# Fitting a nanobody to the bS18-alanine N-acetyltransferase

This site poses a problem of mixed chemistry. Aromatic and aliphatic side chains offer greasy surface to bury, but they lie among arginines, a glutamate and exposed backbone groups that need polar partners. A binder has to cover the first kind of surface without stranding the second.

The target is a [ribosomal protein bS18]-alanine N-acetyltransferase from a gammaproteobacterium, and the binder is a nanobody. Every structure and every statement about binding here comes from computational prediction rather than measurement.

Target sequence: MAADPSLGAIRFRAMGGLDLDTVVKIETESYEFPWLRRTFEDCLTASYECWIGELLGREERDEIIGHGILNVSADEAHLLNICVKKQSQGRGFGRDIVGYLIDRAKAKRAQTMFLEVRPSNAIARELYDSVGFRQIGIRKGYYPALEGREDGLVLALSLDGE

Starting nanobody: QVKLEESGGGLVQAGGSLRLSCAASGSIPFIFQMGWFRQAPGKEREFVADIFWNSDYTYYADSVKGRFTIYRDNYKNTVYLQMNSLKPEDTAVYYCNALVLSAMIDYWGQGTQVTVSS

Folding the sequences together gives this model.
């Protein structure tokens, strides 16, 4: 059943340079070790799949609620960054962004999608498990942490078949 | 493929300074992290320092803290290691390492020799 456009349906559009002030703000408010603005600029310059998620607002005022960055190279897609605005978390938008990025990877004919996640990020791990990602490895000390470093779990999702 | 090219090694007297550079080139996927390892004759390769490309957060081995500084160029895929107050025990081949994409693959340079004499 199609959602009423006036009820906060999420829309996806390509990220542009004019979005970066908001993207960086959302990123910085959501993560202890956020990506730098330059990192997002580099992704745009490299023509990665850089996407904005927006809620359709009343009176034509859309609200950016999150972003996702995907790279597709050969048969592989890599979910590099995903973020939902702190005030909008807990409403399933993370799953919506992941689902959209999976659709983009399939459109580019990737056979497998990879990502990394902190073991301590129970919410993200639960989401990825529910989508069908499975752990295939560990990158020791992959993430910065306040005391030392944190490992990154490497997860993979087969994109073959629907 | 990523190619890593180190430079800046050489012979220096104890107490001196050197700056190593590592430039990444080629078909570059997204870089997450670059850093330096070193290997002295007869020893295992050991971690020196790295920098997380996406956040600029840095880490150092205890043996170099306060003497070495890792940093990057804003406009290049290049990382630098400023090495101050060099000691004879810093003598080693220094290797640049880059972590690109999440695959289990690191990229390594061919190494640059640093020799610290008394």
């Amino acid at each position: 059943m199609a959602a009423d456009p006036s009820l906060g349906a999420i829309r996806f559009r390509a990220m542009g340079g004019l979005d970066l002030d908001t993207v960086v703000k959302i990123e910085t408010e959501s993560y202890e070790f956020p990506w730098l603005r330059r990192t997002f600029e580099d992704c745009l310059t490299a023509s990665y799949e850089c996407w904005i998620g927006e809620l359709l607002g009343r009176e034509e005022r859309d609200e950016i609620i999150g972003h996702g960055i995907l790279n597709v190279s050969a048969d592989e897609a890599h979910l590099l960054n995903i973020c939902v605005k702190k005030q909008s978390q807990g409403r399933g938008f993370g799953r919506d962004i992941v689902g959209y990025l999976i659709d983009r990877a399939k459109a580019k004919r990737a056979q497998t999608m990879f990502l990394e996640v902190r073991p301590s990020n129970a919410i993200a791990r639960e989401l990825y498990d529910s989508v069908g990602f499975r752990q295939i490895g560990i990158r020791k000390g992959y993430y910065p942490a306040l005391e030392g470093r944190e490992d990154g779990l490497v997860l993979a999702l087969s994109l073959d078949g629907e | 493929q990523v190619k890593l090219e180190e430079s800046g090694g050489g012979l220096v007297q104890a107490g001196g300074s050197l700056r190593l550079s590592c430039a990444a080139s080629g078909s570059i996927p997204f870089i997450f992290q670059m850093g330096w390892f070193r290997q002295a004759p007869g020893k295992e390769r050991e971690f020196v320092a790295d920098i997380f490309w996406n956040s600029d957060y840095t880490y150092y081995a205890d043996s170099v803290k306060g003497r070495f500084t890792i940093y990057r160029d804003n406009y290049k895929n290049t990382v630098y290691l400023q090495m101050n107050s060099l000691k004879p025990e810093d003598t080693a081949v220094y290797y640049c390492n880059a972590l690109v994409l999440s695959a289990m693959i690191d990229y390594w340079g061919q190494g640059t020799q640093v020799t610290v004499s008394s």

Residues are numbered sequentially along each chain, without an antibody numbering scheme. At the outset, the binder's CDR1 lies against target Trp35, Tyr48, Leu80 and Tyr142. CDR2 spans the target loops around Trp35 and Pro144, while CDR3 sits beside target Arg139. Each trial places mutations in the binder and compares the result with the incumbent, the best design so far.

## 1. F32H + D50R

Phe32 in CDR1 rests against target Leu80 and Tyr142, and Asp50 in CDR2 forms a salt bridge with target Arg149. The predicted effect of replacing both is negative, and the starting design stays.

The variant has no reliable modelled pose. Facing an arginine with another arginine is a plausible cause, although the histidine may contribute.

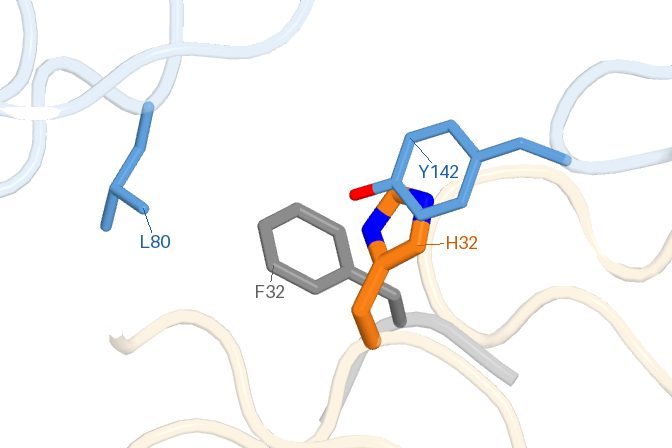
F32H beside target Leu80 and Tyr142, with the old side chain gray, the new one orange and target residues blue. Only one of the repeated predictions is pictured each time, with dashes for its possible hydrogen bonds; the text follows the consensus of the predictions, so the two can differ.

## 2. S55E + S102L

Both serines are marginal contacts: Ser55 in CDR2 grazes target Pro34, Leu36 and Pro144, and Ser102 in CDR3 grazes target His78 and Arg139. The pair ranks worse and is dropped.

Again the binder cannot be placed with confidence, so no contacts are available to explain the loss.

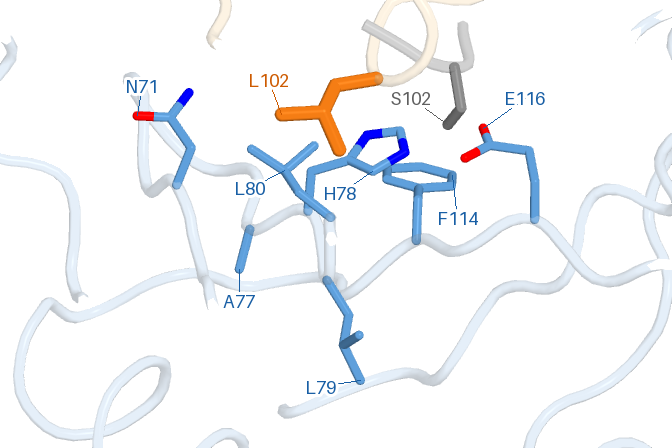
S102L, with the variant laid onto the earlier pose, near target His78, Leu80, Phe114 and Glu116.

## 3. F32N + S102F

One ring leaves position 32, where it touches target Leu80 and Tyr142, and another replaces the lightly engaged Ser102. The calculation strongly favors this variant, which becomes the incumbent.

Asn32 keeps contact with target Tyr142 and hydrogen-bonds to its backbone, while Phe102 lies against target His78. Binder Gln33 gains a hydrogen bond to the backbone of target Gly141, though binder Tyr59 loses its bonds to the target backbone. An amide suited to an exposed loop and a ring covering more surface could both help; their shares cannot be separated.

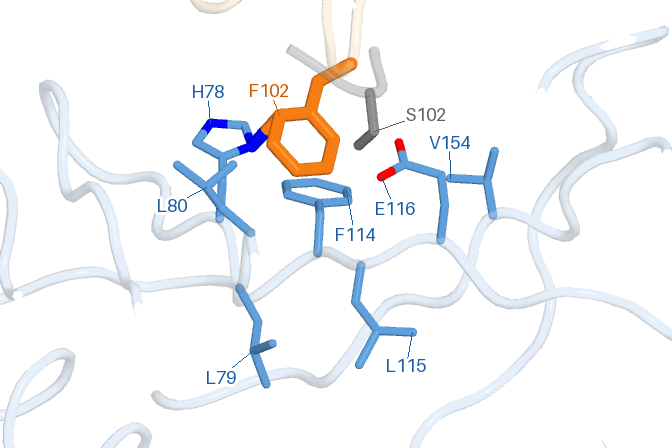
S102F among target His78, Leu80, Phe114 and Glu116.

## 4. Q33L + F52S + Y59D

Gln33 bonds to the backbone of target Gly141. In CDR2, Phe52 contacts target Tyr142, Tyr143, Pro144 and Arg149, and Tyr59 contacts target Gly148 and Arg149. The variant ranks far worse and is discarded.

Leu33 reaches target Arg149 but has no side-chain group for hydrogen bonding, and neither Ser52 nor Asp59 holds a steady contact. Stripping aromatic cover from this loop probably accounts for much of the loss.

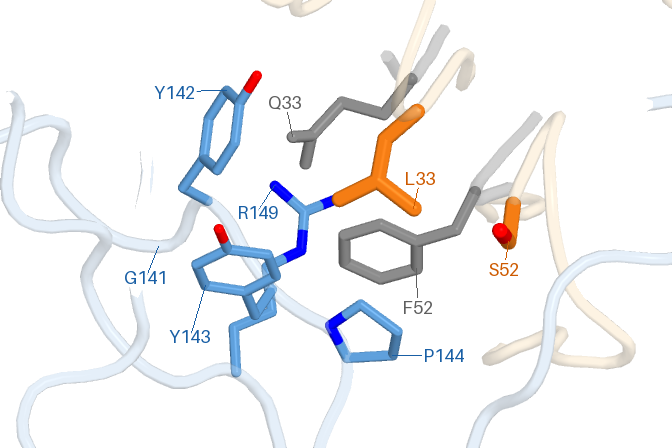
F52S and Q33L beside target Gly141, Tyr142, Pro144 and Arg149.

## 5. L101R + A103K + M104L

In CDR3, Leu101 touches target Leu80, Ala103 makes a backbone hydrogen bond to target Arg139, and Met104 only brushes that arginine. These mutations are predicted to stabilize the complex, and all three are carried forward.

Arg101 still leans on target Leu80, but also bonds to its backbone and forms a salt bridge with target Glu116. Lys103 preserves the backbone bond, and Leu104 settles against target Gly137 and Val154. Binder Phe102 gains contact with Leu80 and a backbone bond to Glu116. Arginine seems apt because it offers both a hydrocarbon stem and a charged tip, though the gain belongs to the set.

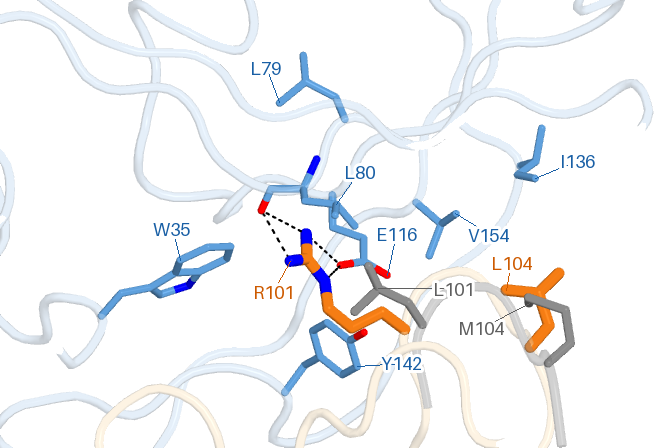
L101R and M104L with target Leu80, Glu116, Ile136 and Val154.

## 6. Q33D + R101Y

Gln33 holds the backbone of target Gly141, while Arg101 engages target Leu80 and Glu116. The predicted effect is strongly negative, so the incumbent stands.

Asp33 forms a salt bridge with target Arg149, and Tyr101 lies against target Leu80, Glu116 and Tyr142. However, the original backbone bonds and the Glu116 salt bridge disappear. Covering that carboxylate without a countercharge is likely to be costly.

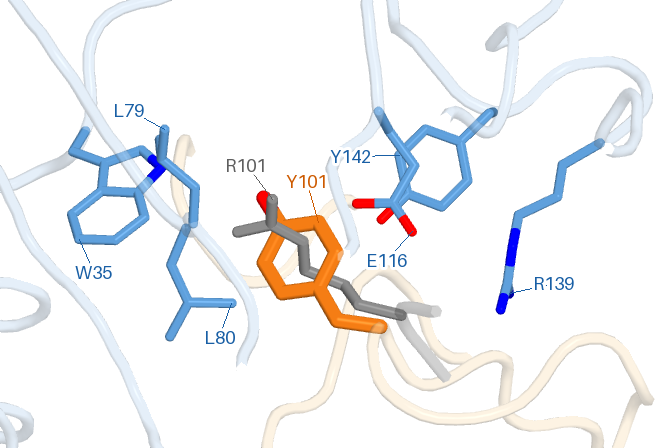
R101Y near target Leu80, Glu116 and Tyr142.

## 7. F30R + D50N + R101W

Phe30 in CDR1 now sits against target Tyr48, Asn71, His78 and Leu80. Asp50 pairs with target Arg149, and Arg101 with target Glu116. The calculation heavily disfavors the variant, and it is set aside.

Arg30 hardly reaches Tyr48, and Asn50 hardly reaches Arg149. Trp101 touches target Trp35 and Leu80 but cannot pair with the glutamate. Losing hydrophobic packing and salt bridges together offers a likely explanation, without identifying one culprit.

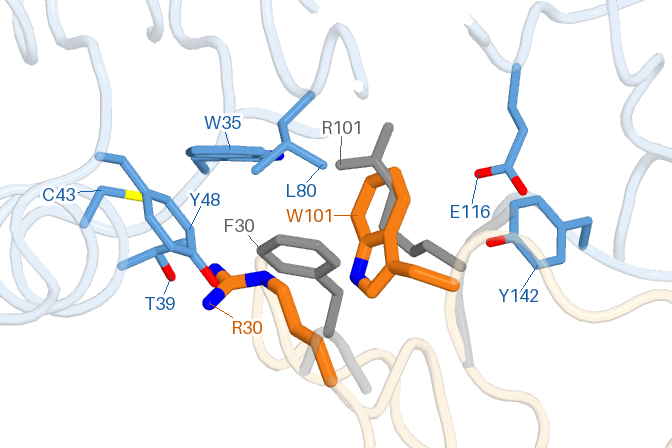
R101W and F30R with target Trp35, Tyr48, Leu80 and Glu116.

## 8. F102A + L104P

Phe102 nestles among target His78, Leu80, Phe114, Leu115 and Glu116, while Leu104 covers target Gly137 and Val154. This variant ranks worse than the incumbent, which remains.

Ala102 retains the backbone bond to Glu116 and contact with His78, but loses the other packing. Pro104 only skims target Arg139. These strands appear to reward hydrophobic bulk, and proline may also constrain the CDR3 backbone.

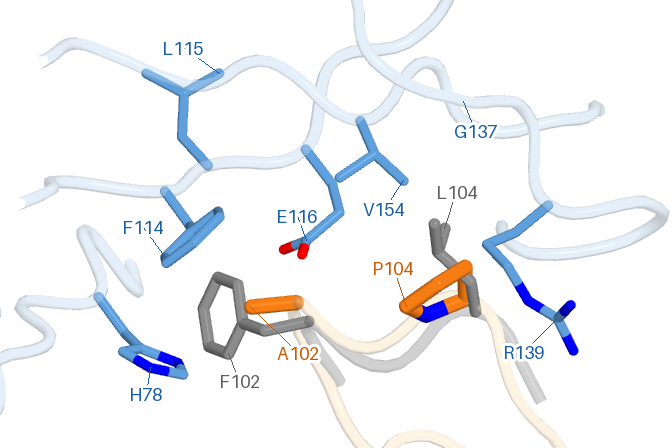
F102A and L104P beside target His78, Phe114, Gly137 and Val154.

## 9. Q33E + F52K

Gln33 bonds to target Gly141, and Phe52 covers target Tyr142 through Pro144 as well as Arg149. The pair is predicted to destabilize the complex greatly and is not kept.

Glu33 trades the backbone bond for a salt bridge with Arg149. Lys52 bonds to the Tyr142 backbone and touches Pro144, but brings positive charge near the same arginine. Repulsion and lost aromatic packing probably outweigh the new polar contacts.

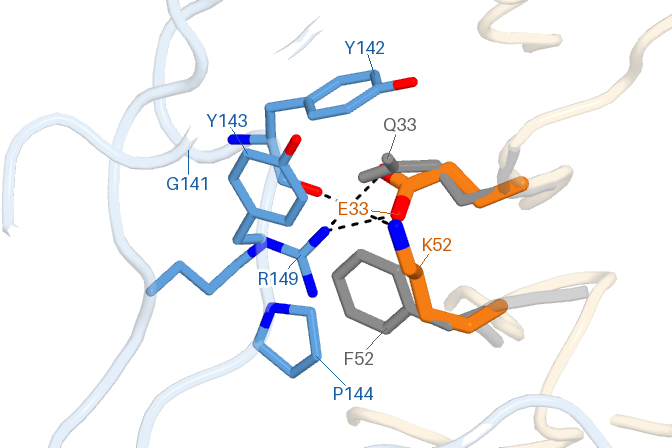
F52K and Q33E near target Gly141, Tyr142, Pro144 and Arg149.

## 10. Q33D + S55D

Here aspartates replace Gln33, the partner of target Gly141, and Ser55, which lightly touches target Phe33, Pro34 and Leu36. The predicted effect is negative, leaving the incumbent in place.

Asp33 loses the backbone bond and this time scarcely contacts target Arg149. Asp55 lies against target Phe33, where a carboxylate may shed water without finding a partner.

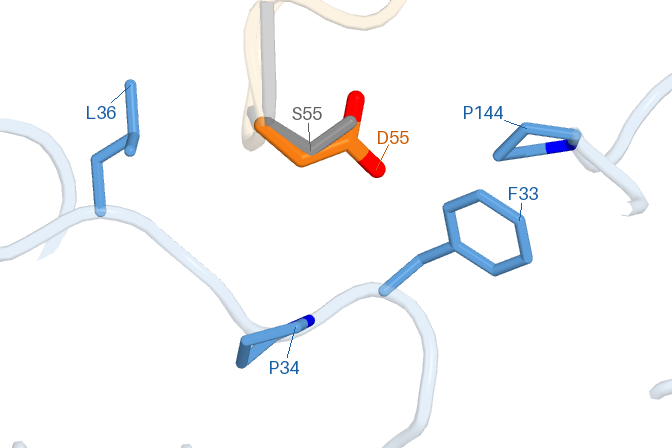
S55D beside target Phe33, Pro34 and Leu36.

## 11. N54L + Y57M

In CDR2, Asn54 contacts target Trp35 and Thr39 and makes backbone hydrogen bonds with target Leu36 and Thr39. Tyr57 rests on target Phe33 and Pro144. The ranking is essentially unchanged, and the incumbent is retained.

Leu54 keeps Trp35 and the Leu36 bond but lets go of Thr39, while Met57 preserves the tyrosine's contacts. Both positions seem to tolerate an aliphatic replacement.

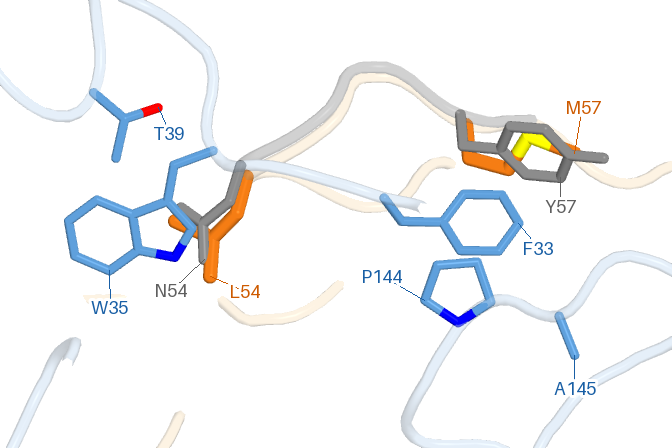
N54L and Y57M with target Phe33, Trp35, Thr39 and Pro144.

## 12. N54F + S55V

Hydrophobic residues replace Asn54, which holds target Trp35, Leu36 and Thr39, and Ser55, at the fringe of the same loop. The calculation is indifferent, so neither is adopted.

Phe54 reproduces the asparagine's contacts, and Val55 meets target Pro34 and Trp35. Binder Phe47 and Tyr59, however, lose contact with target Arg149, which may offset the added packing.

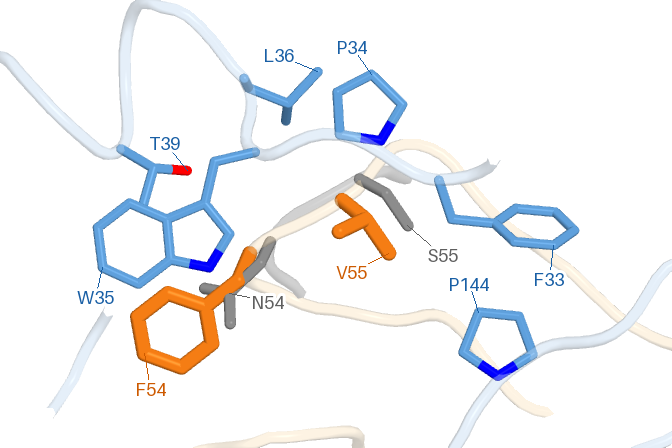
N54F and S55V beside target Pro34, Trp35, Leu36 and Thr39.

## 13. F30M + F52I + F102Y

Three phenylalanines change: Phe30 by target Tyr48 and Leu80, Phe52 on the target's Tyr142 loop, and Phe102 by target His78 and Phe114. The variant is disfavored and goes no further.

Met30 retains only His78, and Ile52 makes just glancing contacts. Tyr102 keeps His78 and Phe114 but loses target Leu80 and Leu115. All three fit less closely, suggesting that shape matters as well as hydrophobicity.

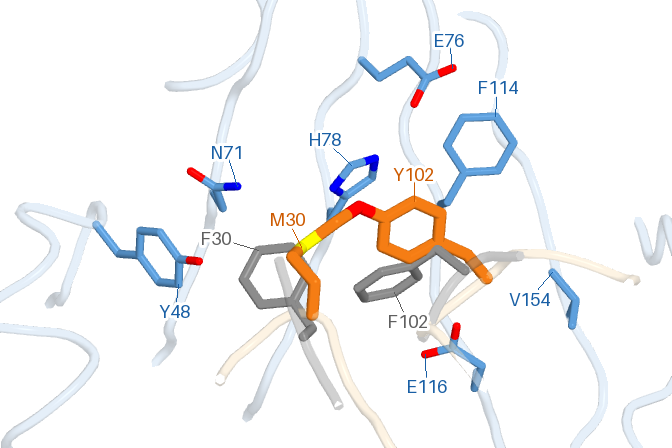
F102Y and F30M with target Tyr48, Asn71, His78 and Phe114.

## 14. F52V + N54I + F102H

Phe52 covers the target's Tyr142 loop, Asn54 adjoins target Trp35, and Phe102 fills the space between target His78, Leu80 and Phe114. The combination ranks worse and is dropped.

Ile54 preserves the earlier contacts, but Val52 only brushes target Pro144. His102 hydrogen-bonds to His78 while losing target Leu80 and Leu115. Reduced packing at 52 and 102 is the likelier cause.

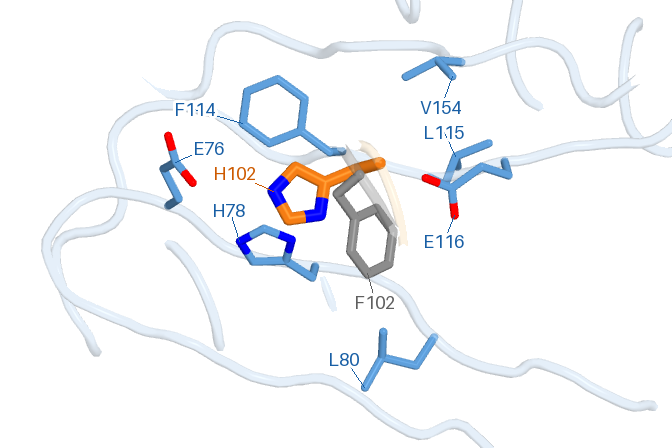
F102H among target His78, Leu80, Phe114 and Glu116.

## 15. N54Q + S55T

Each side chain grows by one carbon: Asn54, against target Trp35, Leu36 and Thr39, and Ser55, loosely beside target Phe33, Pro34 and Leu36. The predicted effect is positive, and this variant becomes the incumbent.

Gln54 keeps the same contacts, and Thr55 remains peripheral. In the binder framework, Asn74 gains a hydrogen bond to target Arg38. A subtle shift in fit is possible, but the contacts do not clearly explain the gain.

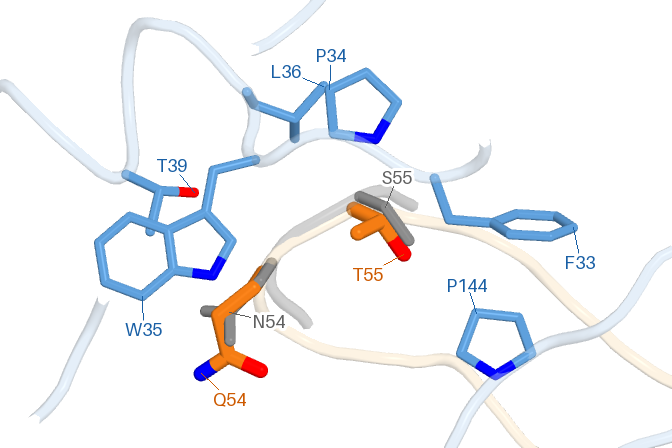
N54Q and S55T beside target Pro34, Trp35, Leu36 and Thr39.

## 16. R101M + K103R

Arg101 bonds to the backbone of target Leu80 and pairs with target Glu116, while Lys103 holds target Arg139 through a backbone bond. The mutations are predicted to destabilize the complex and are not retained.

Arg103 keeps its bond, whereas Met101 preserves only the packing against Leu80. Binder Leu99 also loses its contacts. Methionine mimics arginine's stem, so the result points toward the missing charged tip.

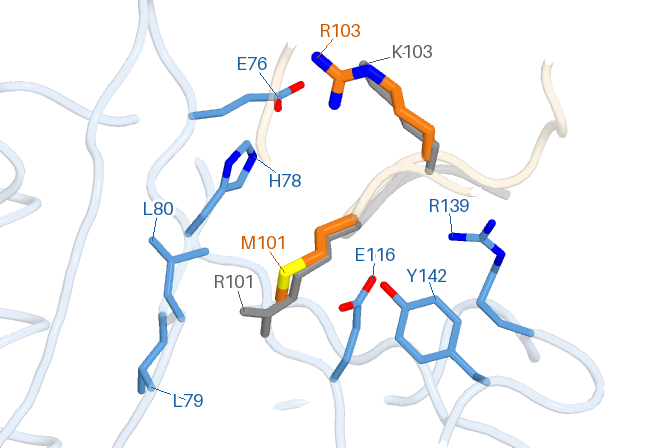
R101M and K103R with target Leu80, Glu116 and Arg139.

## 17. L99E + R101Y

Leu99 in CDR3 lies against target Arg139 and Tyr142, and Arg101 links target Leu80 and Glu116. The calculation disfavors the pair, and the incumbent holds.

Glu99 forms a salt bridge with Arg139 and still touches Tyr142, but Tyr101 contacts only Leu80. The new ion pair apparently fails to make up for the interactions lost at 101.

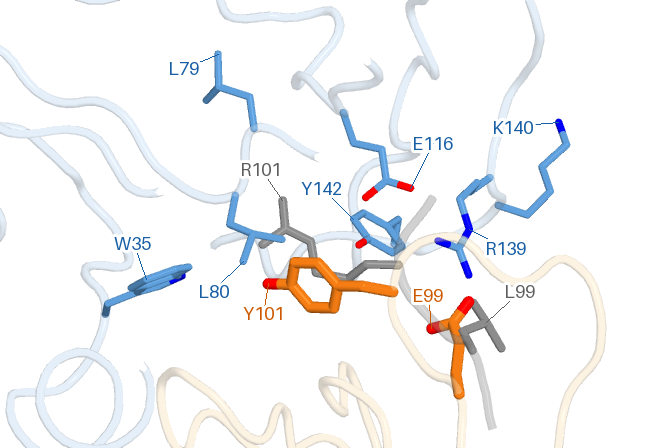
R101Y and L99E near target Leu80, Glu116, Arg139 and Tyr142.

## 18. L99F + F102Y

Leu99 contacts target Arg139 and Tyr142, while Phe102 sits among target His78, Leu80 and Phe114 through Glu116. The enlarged pair ranks worse and is discarded.

Phe99 scarcely meets Arg139. Tyr102 keeps only His78 and Leu80, losing the backbone bond to Glu116, and binder Ile105 loses its backbone bond to Arg139. The extra bulk may push CDR3 out of alignment.

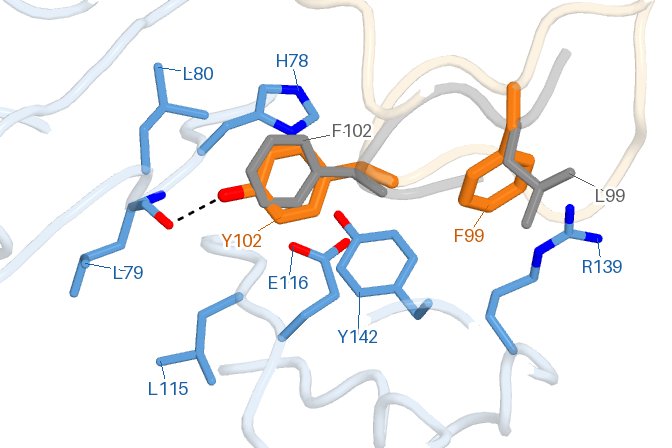
F102Y and L99F with target His78, Leu80, Glu116 and Arg139.

## The resulting design

The best design comes from trial 15 and carries F32N + N54Q + S55T + L101R + S102F + A103K + M104L. It ranks far better than the start, and its interface is predicted with confidence.

Final nanobody: QVKLEESGGGLVQAGGSLRLSCAASGSIPFINQMGWFRQAPGKEREFVADIFWQTDYTYYADSVKGRFTIYRDNYKNTVYLQMNSLKPEDTAVYYCNALVRFKLIDYWGQGTQVTVSS

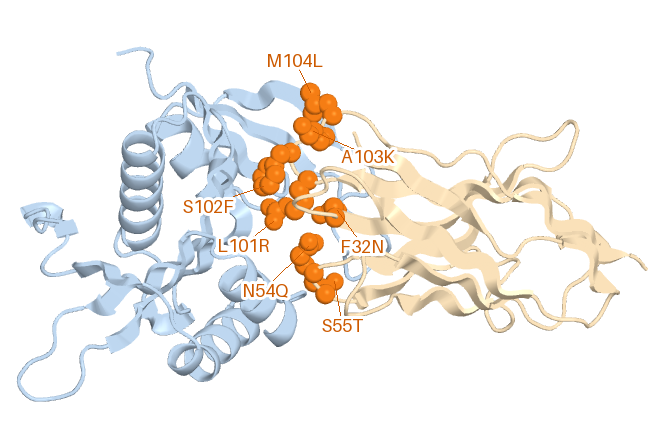
The final complex, with the target pale blue, the binder pale orange and side chains that differ from the start as orange spheres.

## What this target wants

The predictions favor a CDR3 that combines close packing with paired charges. Binder Arg101 serves target Leu80 and Glu116, Phe102 fits beside target His78 and Phe114, and Leu104 covers target Ile136, Gly137 and Val154. Backbone bonds from binder positions 100, 103 and 105 hold target Arg139, which also pairs with binder Asp106.

Elsewhere, they favor phenylalanine at binder positions 30 and 52, amides at 32 and 33 to meet the backbone of target Tyr142 and Gly141, and aspartate at 50 opposite target Arg149. Position 54 binds partly through its backbone and accepts varied side chains, with Gln54 and Thr55 the preferred pairing.

The calculations argue against removing the charge at 101, replacing the phenylalanines at 30, 52 and 102, placing acids at 33 or 55, and bringing positive charge near target Arg149. Because mutations were always tested in groups, these preferences are inferences, best supported where several variants agree.